Q: What is the target, and where does the binder sit on it?

A: It is a WD-40 repeat-containing protein from Nostocales, possibly just one domain. The binder, a nanobody, sits on a patch of strands and loops. All structures and outcomes here are computed predictions, not laboratory measurements.

Q: Here is the target: MFKIYFPTNDLSTVVFSPNHQYVATASADKTARIWEFTNGKEITCMRHEGYVYSVAFSPDSKYLATASADKTARIWEVPSGREISRLTNNDIKTVVFSSDGKYLATTSNDGTVKVWLWRAEDLIQEACNHLTRNLTPEEWQQYLNDESYRT

And the starting nanobody: QVQLQESGGGLVQAGGSLRLSCAASGTISSLNLMGWYRQAPGKERELVAGITSSGSTAYADSVKGRFTISRDNAKNTVYLQMNSLKPEDTAVYYCAVANFYRRGRPYMNTYWGQGTQVTVSS

The two are predicted to dock like this:
Amino acid sequence: MFKIYFPTNDLSTVVFSPNHQYVATASADKTARIWEFTNGKEITCMRHEGYVYSVAFSPDSKYLATASADKTARIWEVPSGREISRLTNNDIKTVVFSSDGKYLATTSNDGTVKVWLWRAEDLIQEACNHLTRNLTPEEWQQYLNDESYRT
Amino acid sequence: QVQLQESGGGLVQAGGSLRLSCAASGTISSLNLMGWYRQAPGKERELVAGITSSGSTAYADSVKGRFTISRDNAKNTVYLQMNSLKPEDTAVYYCAVANFYRRGRPYMNTYWGQGTQVTVSS
């Protein structure tokens, strides 16, 4: 059983990594950044095409999720800042990981919550489970848009 | 440009409680972190607890369930409620504030208090 908790969100969100090594910020300057708290050192900068509204760490502290006005939620490797996945949705306000880290949840301004698989291996397994039936257009879109998706 | 006034340390018996306070004065940015670190003799300074301007918290594993961090944004004050204290919690406790700035390339400045001694007797 996993749980999803949505924190209060604003345009200038700051969060600690669960392992206490990092702090992440969301910014209207179209970036998310990872910092070392004690010395003010910027570790990495992750760029979007629009304001970043929300940042969240995975429970294992290895990934950061970002939500942006550019209509994407993206997942980045920590601390390298390498983008490993992105999801497109018209209206993304916040992003969080499920408590087990398997799912990403996004909210929209209208209160809609969407839950996504984001790891390539989980997406491949889901596609394999669908080989005995026709996939919906929504399922095809999800599988084809994941940059790390491979057969 | 930020001054930090720590209070609430002292001597306490094992199993007892203390509440630390740290009032920040000067210019505090809207995006900030406040927190407590501690340093025992001969050891490195370590994070105890932190709290962000948006209310997100972090705790060292050694204090989870026993310590609670909170903040009063109107007073720019951070608190550490320390319950079920152990001799291993004996250290100088330091308040810290980090301000995030967005003029040009964003940067962060960290400010430290002078420290307050906490001593837990067995």
């Amino acid at each position: 059983m996993f749980k999803i908790y949505f924190p209060t969100n604003d345009l200038s969100t700051v969060v600690f990594s669960p392992n206490h090594q990092y702090v992440a910020t969301a910014s209207a300057d179209k970036t998310a950044r990872i910092w070392e708290f004690t010395n003010g050192k910027e570790i990495t900068c992750m760029r979007h095409e629009g304001y970043v509204y929300s940042v969240a760490f995975s429970p294992d502290s290895k990934y950061l999720a970002t939500a942006s006005a550019d209509k994407t939620a993206r997942i980045w490797e920590v601390p390298s800042g390498r983008e490993i996945s992105r999801l497109t949705n018209n209206d993304i306000k916040t992003v969080v990981f499920s408590s087990d880290g398997k799912y990403l949840a996004t909210t929209s301004n209208d209160g809609t919550v969407k839950v996504w698989l984001w790891r390539a291996e989980d997406l491949i397994q889901e596609a394999c489970n669908h080989l005995t039936r026709n996939l919906t257009p929504e399922e095809w879109q999800q599988y084809l848009n994941d940059e790390s998706y491979r057969t | 440009q930020v001054q930090l006034q720590e209070s609430g340390g002292g001597l306490v018996q094992a199993g007892g409680s203390l509440r630390l306070s740290c009032a920040a004065s000067g210019t505090i940015s809207s995006l900030n972190l406040m927190g407590w670190y501690r340093q025992a003799p001969g050891k490195e300074r370590e994070l105890v607890a932190g709290i962000t301007s948006s209310g997100s918290t972090a705790y060292a594993d050694s204090v989870k369930g026993r310590f609670t961090i909170s903040r009063d944004n109107a007073k720019n004050t951070v608190y550490l409620q320390m319950n079920s204290l152990k001799p291993e919690d004996t250290a100088v406790y330091y308040c810290a504030v980090a301000n995030f700035y967005r003029r040009g390339r964003p940067y962060m400045n960290t400010y430290w208090g002078q420290g307050t001694q906490v001593t837990v007797s067995s």

How do they meet?

A: Numbering sequentially along each chain, the binder's Leu33, Phe100 and Met108 cover a hydrophobic surface that includes target Val14, Phe16, Val23, Trp35 and Phe37. Binder Thr52 and Ser54 hydrogen-bond to the backbone of target Val14, and CDR3 reaches the target's charged Asp29 and Arg33.

Q: What does p.Pro106Val, in CDR3, do in the first round?

A: The predicted effect is positive, and this becomes the working design. Like proline, valine rests against target Asp29 and Arg33, but it also reaches Trp35 and makes a backbone hydrogen bond to Asp29. Proline lacks a backbone NH, so gaining one may help. Binder Ser54 meanwhile loses its bond to target Val14.

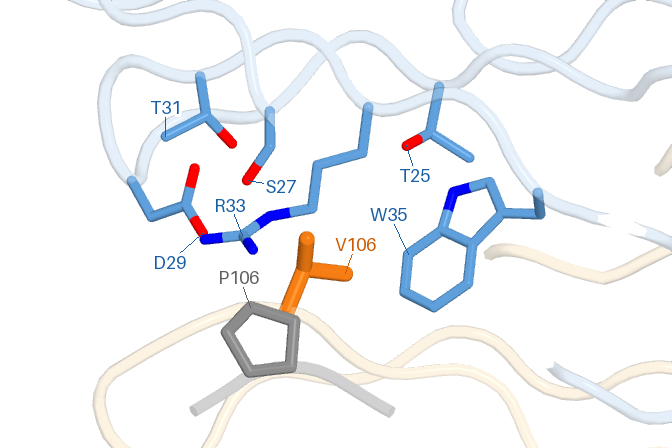
The p.Pro106Val edit near target Asp29, Arg33 and Trp35, with the old side chain gray, the new one orange and target residues blue. The close-ups each come from a single predicted structure, whose polar contacts are dashed; the description keeps to bonds found in a majority of the models.

Q: And p.Tyr101Glu, in the same loop?

A: Its predicted effect is positive, so it stays. Tyrosine has no steady partner, whereas glutamate lies against target Tyr5. The pose shifts, bringing CDR1 onto target Pro7 and Leu11 while giving up some packing on Val14 and Phe16. The gain may reflect this repositioning more than the charge.

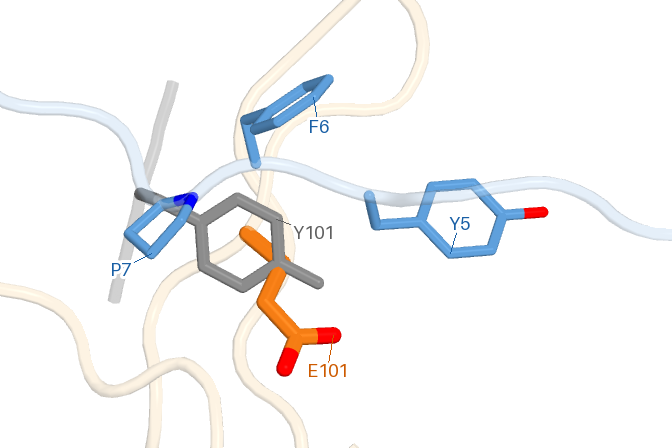
The p.Tyr101Glu edit beside target Tyr5, Phe6 and Pro7, with the old binder laid onto the new pose.

Q: What about p.Gly50Tyr in CDR2 with p.Phe100Ile in CDR3?

A: The predicted effect is strongly negative, and neither is kept. Binder Gly50 only grazes target Phe16, while Phe100 nestles among target Leu11, Val14, Thr25 and Trp35 and bonds backbone to backbone with Thr8. The variant cannot be placed reliably, so crowding by tyrosine and poorer filling by isoleucine are only possibilities.

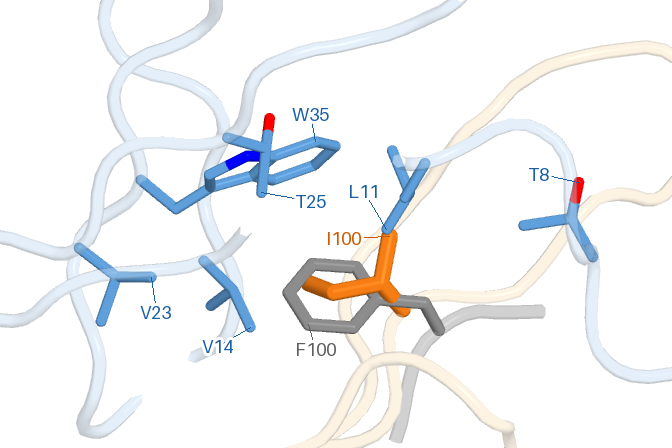
The p.Phe100Ile edit laid onto the earlier pose, among target Leu11, Val14, Thr25 and Trp35.

Q: And p.Phe100Gln alone?

A: Strongly negative in the predictions, so phenylalanine stays. Again no dependable pose emerges. A polar amide probably suits this largely hydrophobic pocket poorly, since burying it means shedding its water.

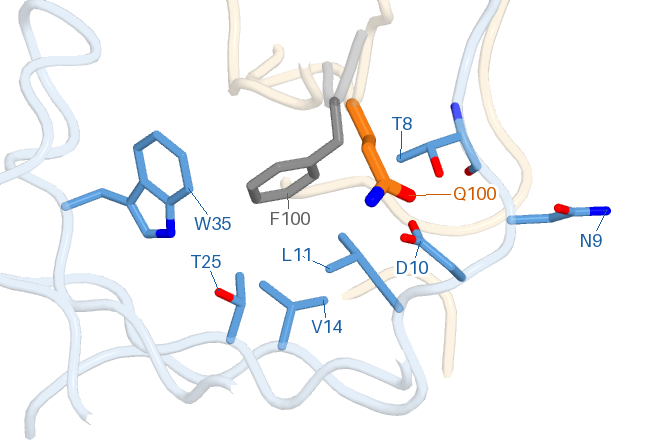
The p.Phe100Gln edit laid onto the earlier pose, near target Thr8, Leu11, Val14 and Trp35.

Q: How about p.Tyr59Thr in CDR2 with p.Met108Trp in CDR3?

A: The predicted effect is neutral, leaving the working design unchanged. Tryptophan covers the same target residues as methionine: Val23, Trp35, Phe37 and Gly40. Binder position 59 loses its backbone hydrogen bond to target His20. The pose shifts, trading contacts at target Pro7 and Leu11 for others at Val14 and Phe37, so gains and losses may cancel.

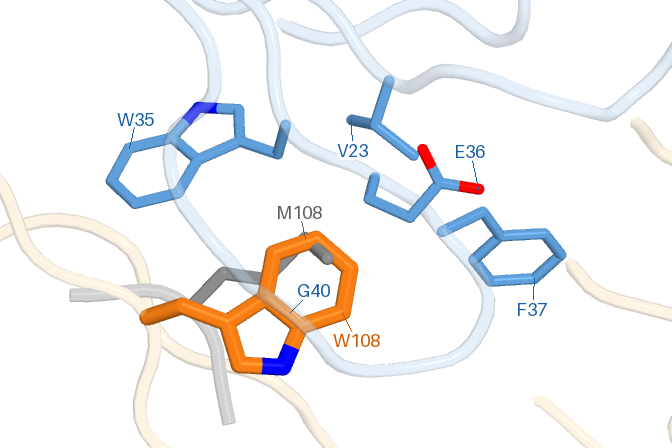
The p.Met108Trp edit among target Val23, Trp35, Phe37 and Gly40.

Q: What if p.Met108Trp comes with p.Thr57Leu, in CDR2?

A: This pair has a positive predicted effect, and both carry forward. Leucine brushes target Phe16 and His20, where threonine has no lasting contact. Tryptophan keeps methionine's partners, and the pose shifts much as in the previous round, with binder Thr52 regaining its bond to the target's Val14 backbone. Adding leucine or retaining Tyr59 could explain the difference, but neither edit is isolated.

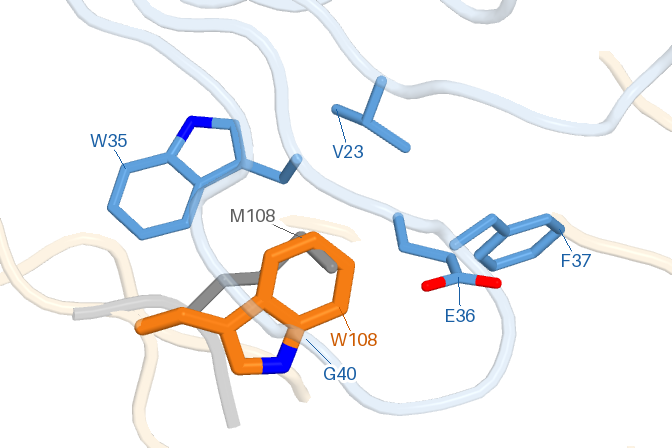
The p.Met108Trp edit beside target Val23, Trp35, Glu36 and Phe37.

Q: What comes of p.Leu33Ile in CDR1 with p.Phe100Leu?

A: A positive predicted effect, and both join the working design. Isoleucine keeps target Phe16 and exchanges Phe37 for Val14 and Val23. Leu100 keeps target Thr25 and Trp35 but lets go of Val14, so the pair may share out the hydrophobic surface better. Elsewhere, binder Ser54 bonds to the backbone of target Thr13, and binder Arg102 forms a salt bridge with target Asp29. The credit cannot be divided.

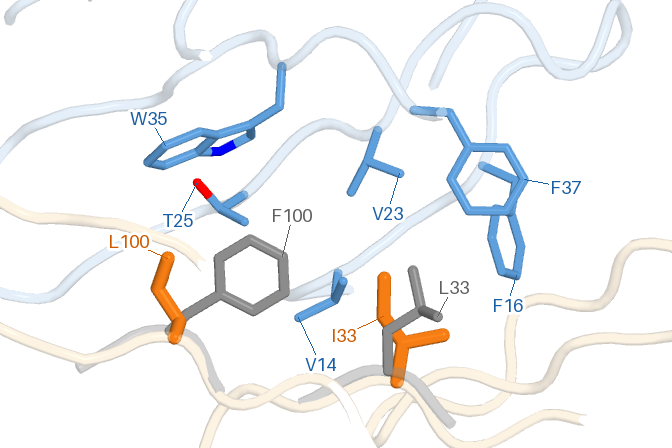
The p.Leu33Ile and p.Phe100Leu edits with target Val14, Phe16, Val23, Thr25 and Trp35.

Q: What does p.Ser54Ile do in CDR2?

A: Its predicted effect is strongly negative, and it is dropped. Serine touches target Ser12 and hydrogen-bonds to the backbone of Thr13 and Val14. Isoleucine keeps only the Ser12 contact. Having no hydroxyl, it probably leaves those backbone groups without a partner.

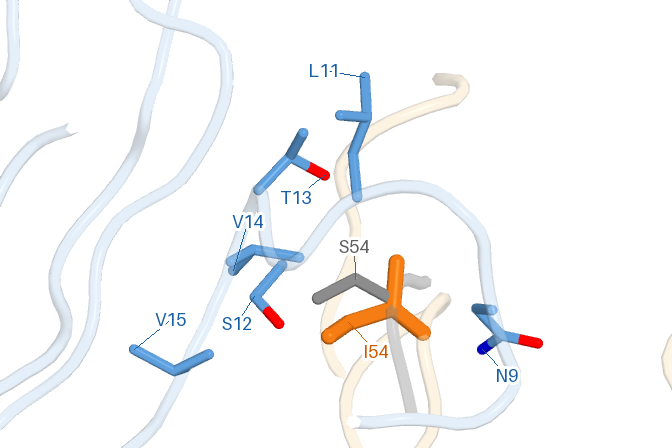
The p.Ser54Ile edit beside target Ser12, Thr13 and Val14.

Q: And p.Tyr59Thr by itself?

A: The prediction is essentially unchanged, and tyrosine stays. Either residue now only skims target His20, suggesting that the ring contributes little here.

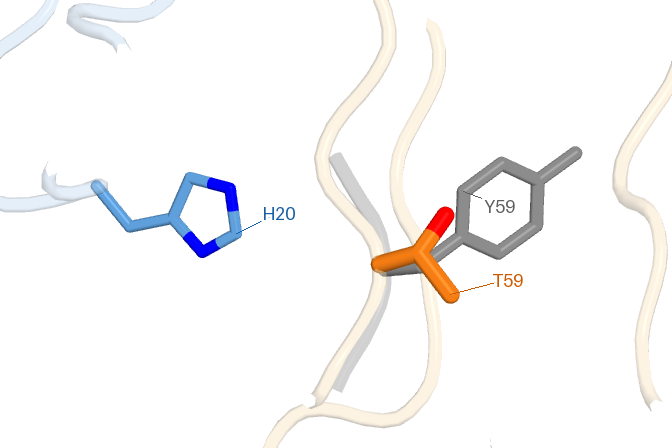
The p.Tyr59Thr edit next to target His20.

Q: What about p.Ser54Ile together with p.Leu100Phe?

A: The predicted effect is negative, so neither is adopted. Serine's hydrogen bonds go, the pose shifts, and binder Arg102 loses its salt bridge. Phenylalanine adds contacts with target Leu11 and Val14 and a backbone bond to Thr8, which may be why the setback is smaller than with p.Ser54Ile alone.

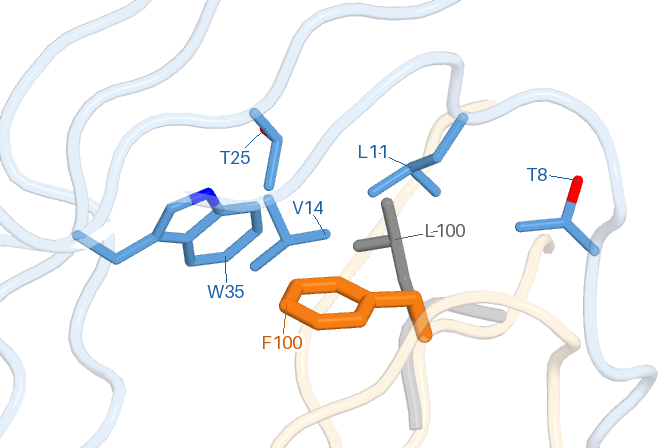
The p.Leu100Phe edit near target Thr8, Leu11, Val14 and Trp35, with the old binder laid onto the new pose.

Q: And p.Ser54Leu with p.Leu100Trp?

A: Here the predicted effect is strongly negative, and the working design stands. Tryptophan spreads further, reaching target Leu11, Val14 and Val23, but Leu54 rests on target Thr13 without serine's bonds. In the shifted pose, the salt bridge breaks and binder Val106 leaves target Arg33 and Trp35. The wider packing apparently cannot repay these losses, though either edit could be responsible.

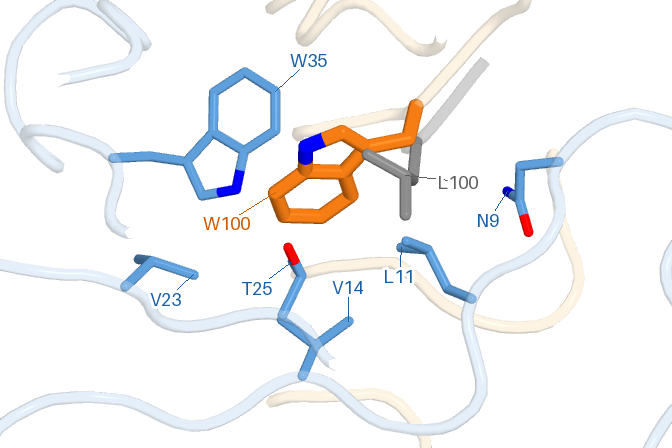
The p.Leu100Trp edit among target Leu11, Val14, Val23 and Trp35, with the old binder laid onto the new pose.

Q: How does p.Ser54Val fare?

A: Its predicted effect is strongly negative, so serine remains. Valine makes a backbone hydrogen bond to target Asn9 but loses serine's hold on Ser12, Thr13 and Val14. That even this smaller hydrophobic residue does badly points to the missing hydroxyl, although its branching may matter too.

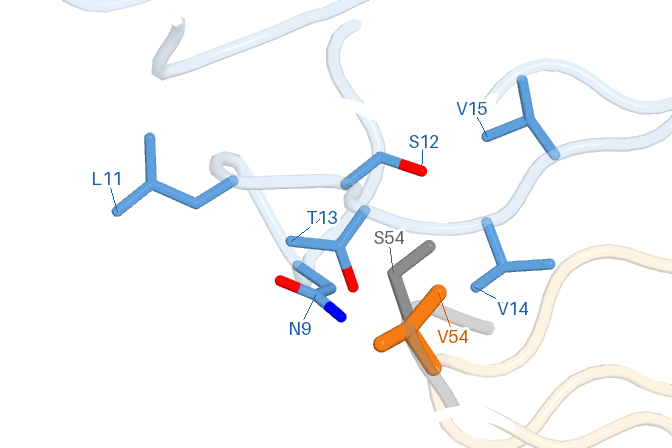
The p.Ser54Val edit near target Asn9, Ser12, Thr13 and Val14.

Q: What of p.Ser53Gly in CDR2 with p.Arg102Ile in CDR3?

A: Together they have a strongly negative predicted effect and are discarded. Arginine pairs with target Asp29, despite the like charge of Arg33 nearby, whereas isoleucine finds no steady partner. Glycine gives up a faint contact with target Val14, and binder Ser54 loses its bond to target Thr13. The lost salt bridge, a looser CDR2 or both may be the cause.

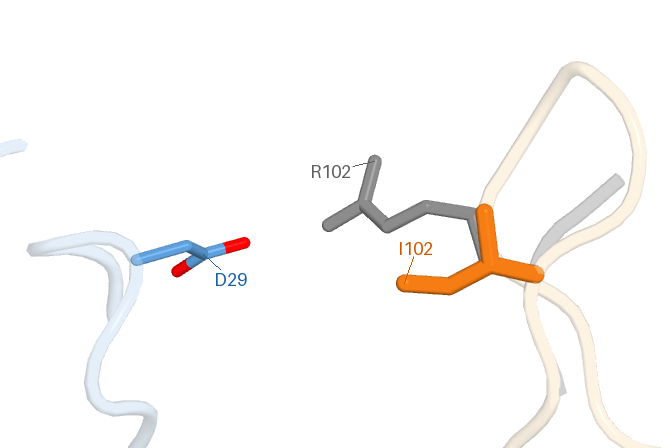
The p.Arg102Ile edit beside target Asp29.

Q: What happens with p.Thr52Leu, in CDR2?

A: The predicted effect is strongly negative, and threonine is retained. It bonds to the backbone of target Val14 while fitting against Val14 and Phe16. The variant has no trustworthy pose to inspect, but leucine's side chain cannot make that bond and may be too bulky.

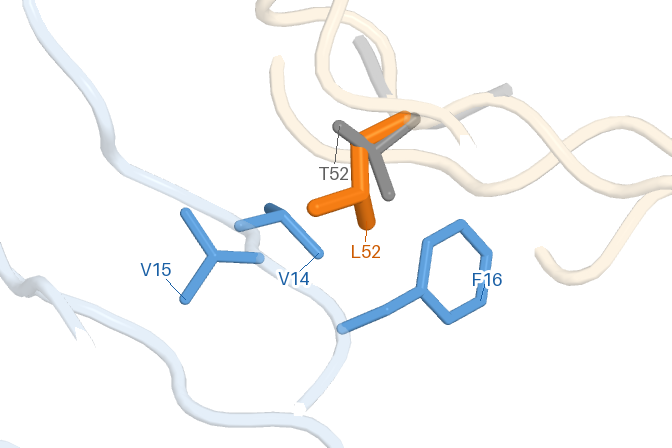
The p.Thr52Leu edit laid onto the earlier pose, beside target Val14, Val15 and Phe16.

Q: And p.Leu57Val?

A: Neutral in the predictions, so leucine stays. Both side chains just brush target Phe16, which suggests that their exact shape matters little.

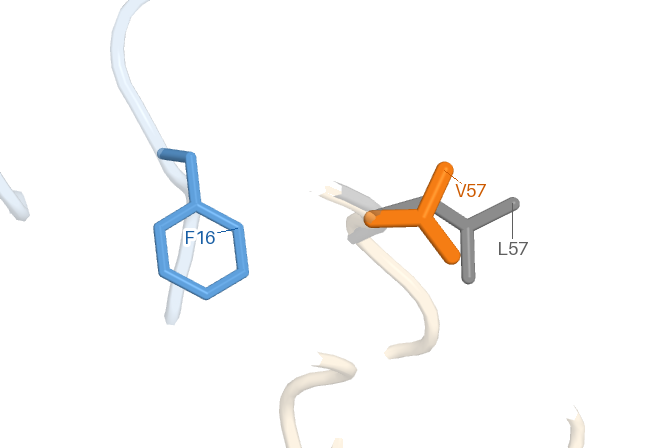
The p.Leu57Val edit near target Phe16.

Q: What does p.Ile33Tyr do?

A: It has a strongly negative predicted effect and is not kept. Isoleucine fits against target Val14, Phe16 and Val23. Tyrosine's larger, polar-tipped ring may not fit there, but without a reliable pose no contacts can confirm that.

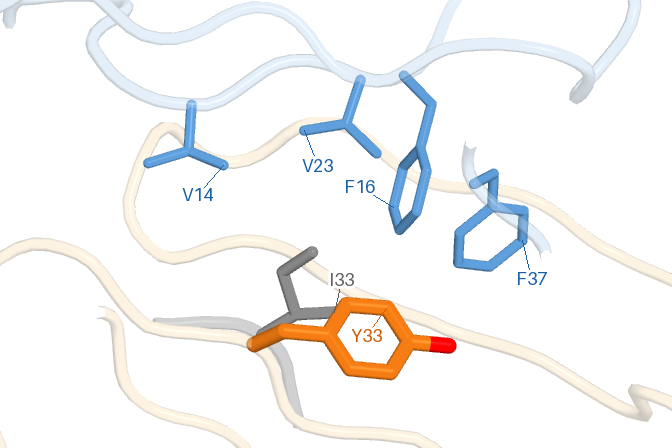
The p.Ile33Tyr edit laid onto the earlier pose, among target Val14, Phe16, Val23 and Phe37.

Q: Which design comes out best overall?

A: The working design from the seventh round: QVQLQESGGGLVQAGGSLRLSCAASGTISSLNIMGWYRQAPGKERELVAGITSSGSLAYADSVKGRFTISRDNAKNTVYLQMNSLKPEDTAVYYCAVANLERRGRVYWNTYWGQGTQVTVSS

It carries p.Leu33Ile, p.Thr57Leu, p.Phe100Leu, p.Tyr101Glu, p.Pro106Val and p.Met108Trp. Their combined predicted effect is strongly positive relative to the start, and the interface is modelled with confidence.

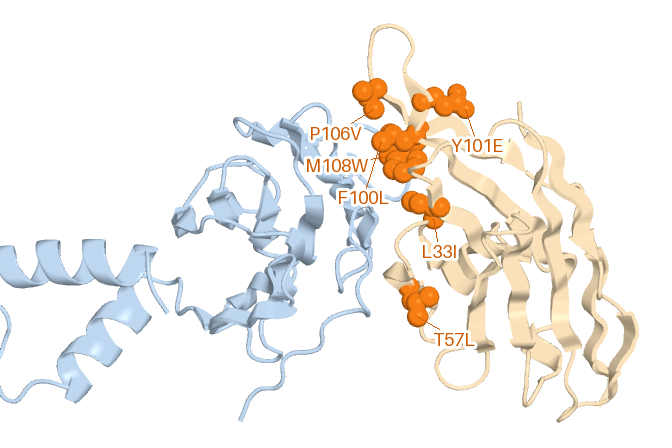
The whole final complex, with the target pale blue, the binder pale orange and side chains that differ from the start as orange spheres.

Q: So what does this target want from a binder?

A: The predictions favor hydrophobic cover for target Val14, Phe16, Val23, Thr25 and Trp35, supplied by a medium aliphatic residue at binder position 33, leucine or phenylalanine at 100, valine at 106 and a large nonpolar residue such as tryptophan at 108. Alongside these, they favor the small hydroxyl side chains of binder Thr52 and Ser54 against the target's backbone, and probably Arg102 opposite target Asp29. Binder positions 57 and 59 tolerate some change.

They disfavor hydrophobic replacements at binder positions 52 and 54, glutamine at 100 and tyrosine at 33. Tyrosine at 50, glycine at 53, isoleucine or tryptophan at 100 and isoleucine at 102 are also suspect, though each appears only in a paired edit.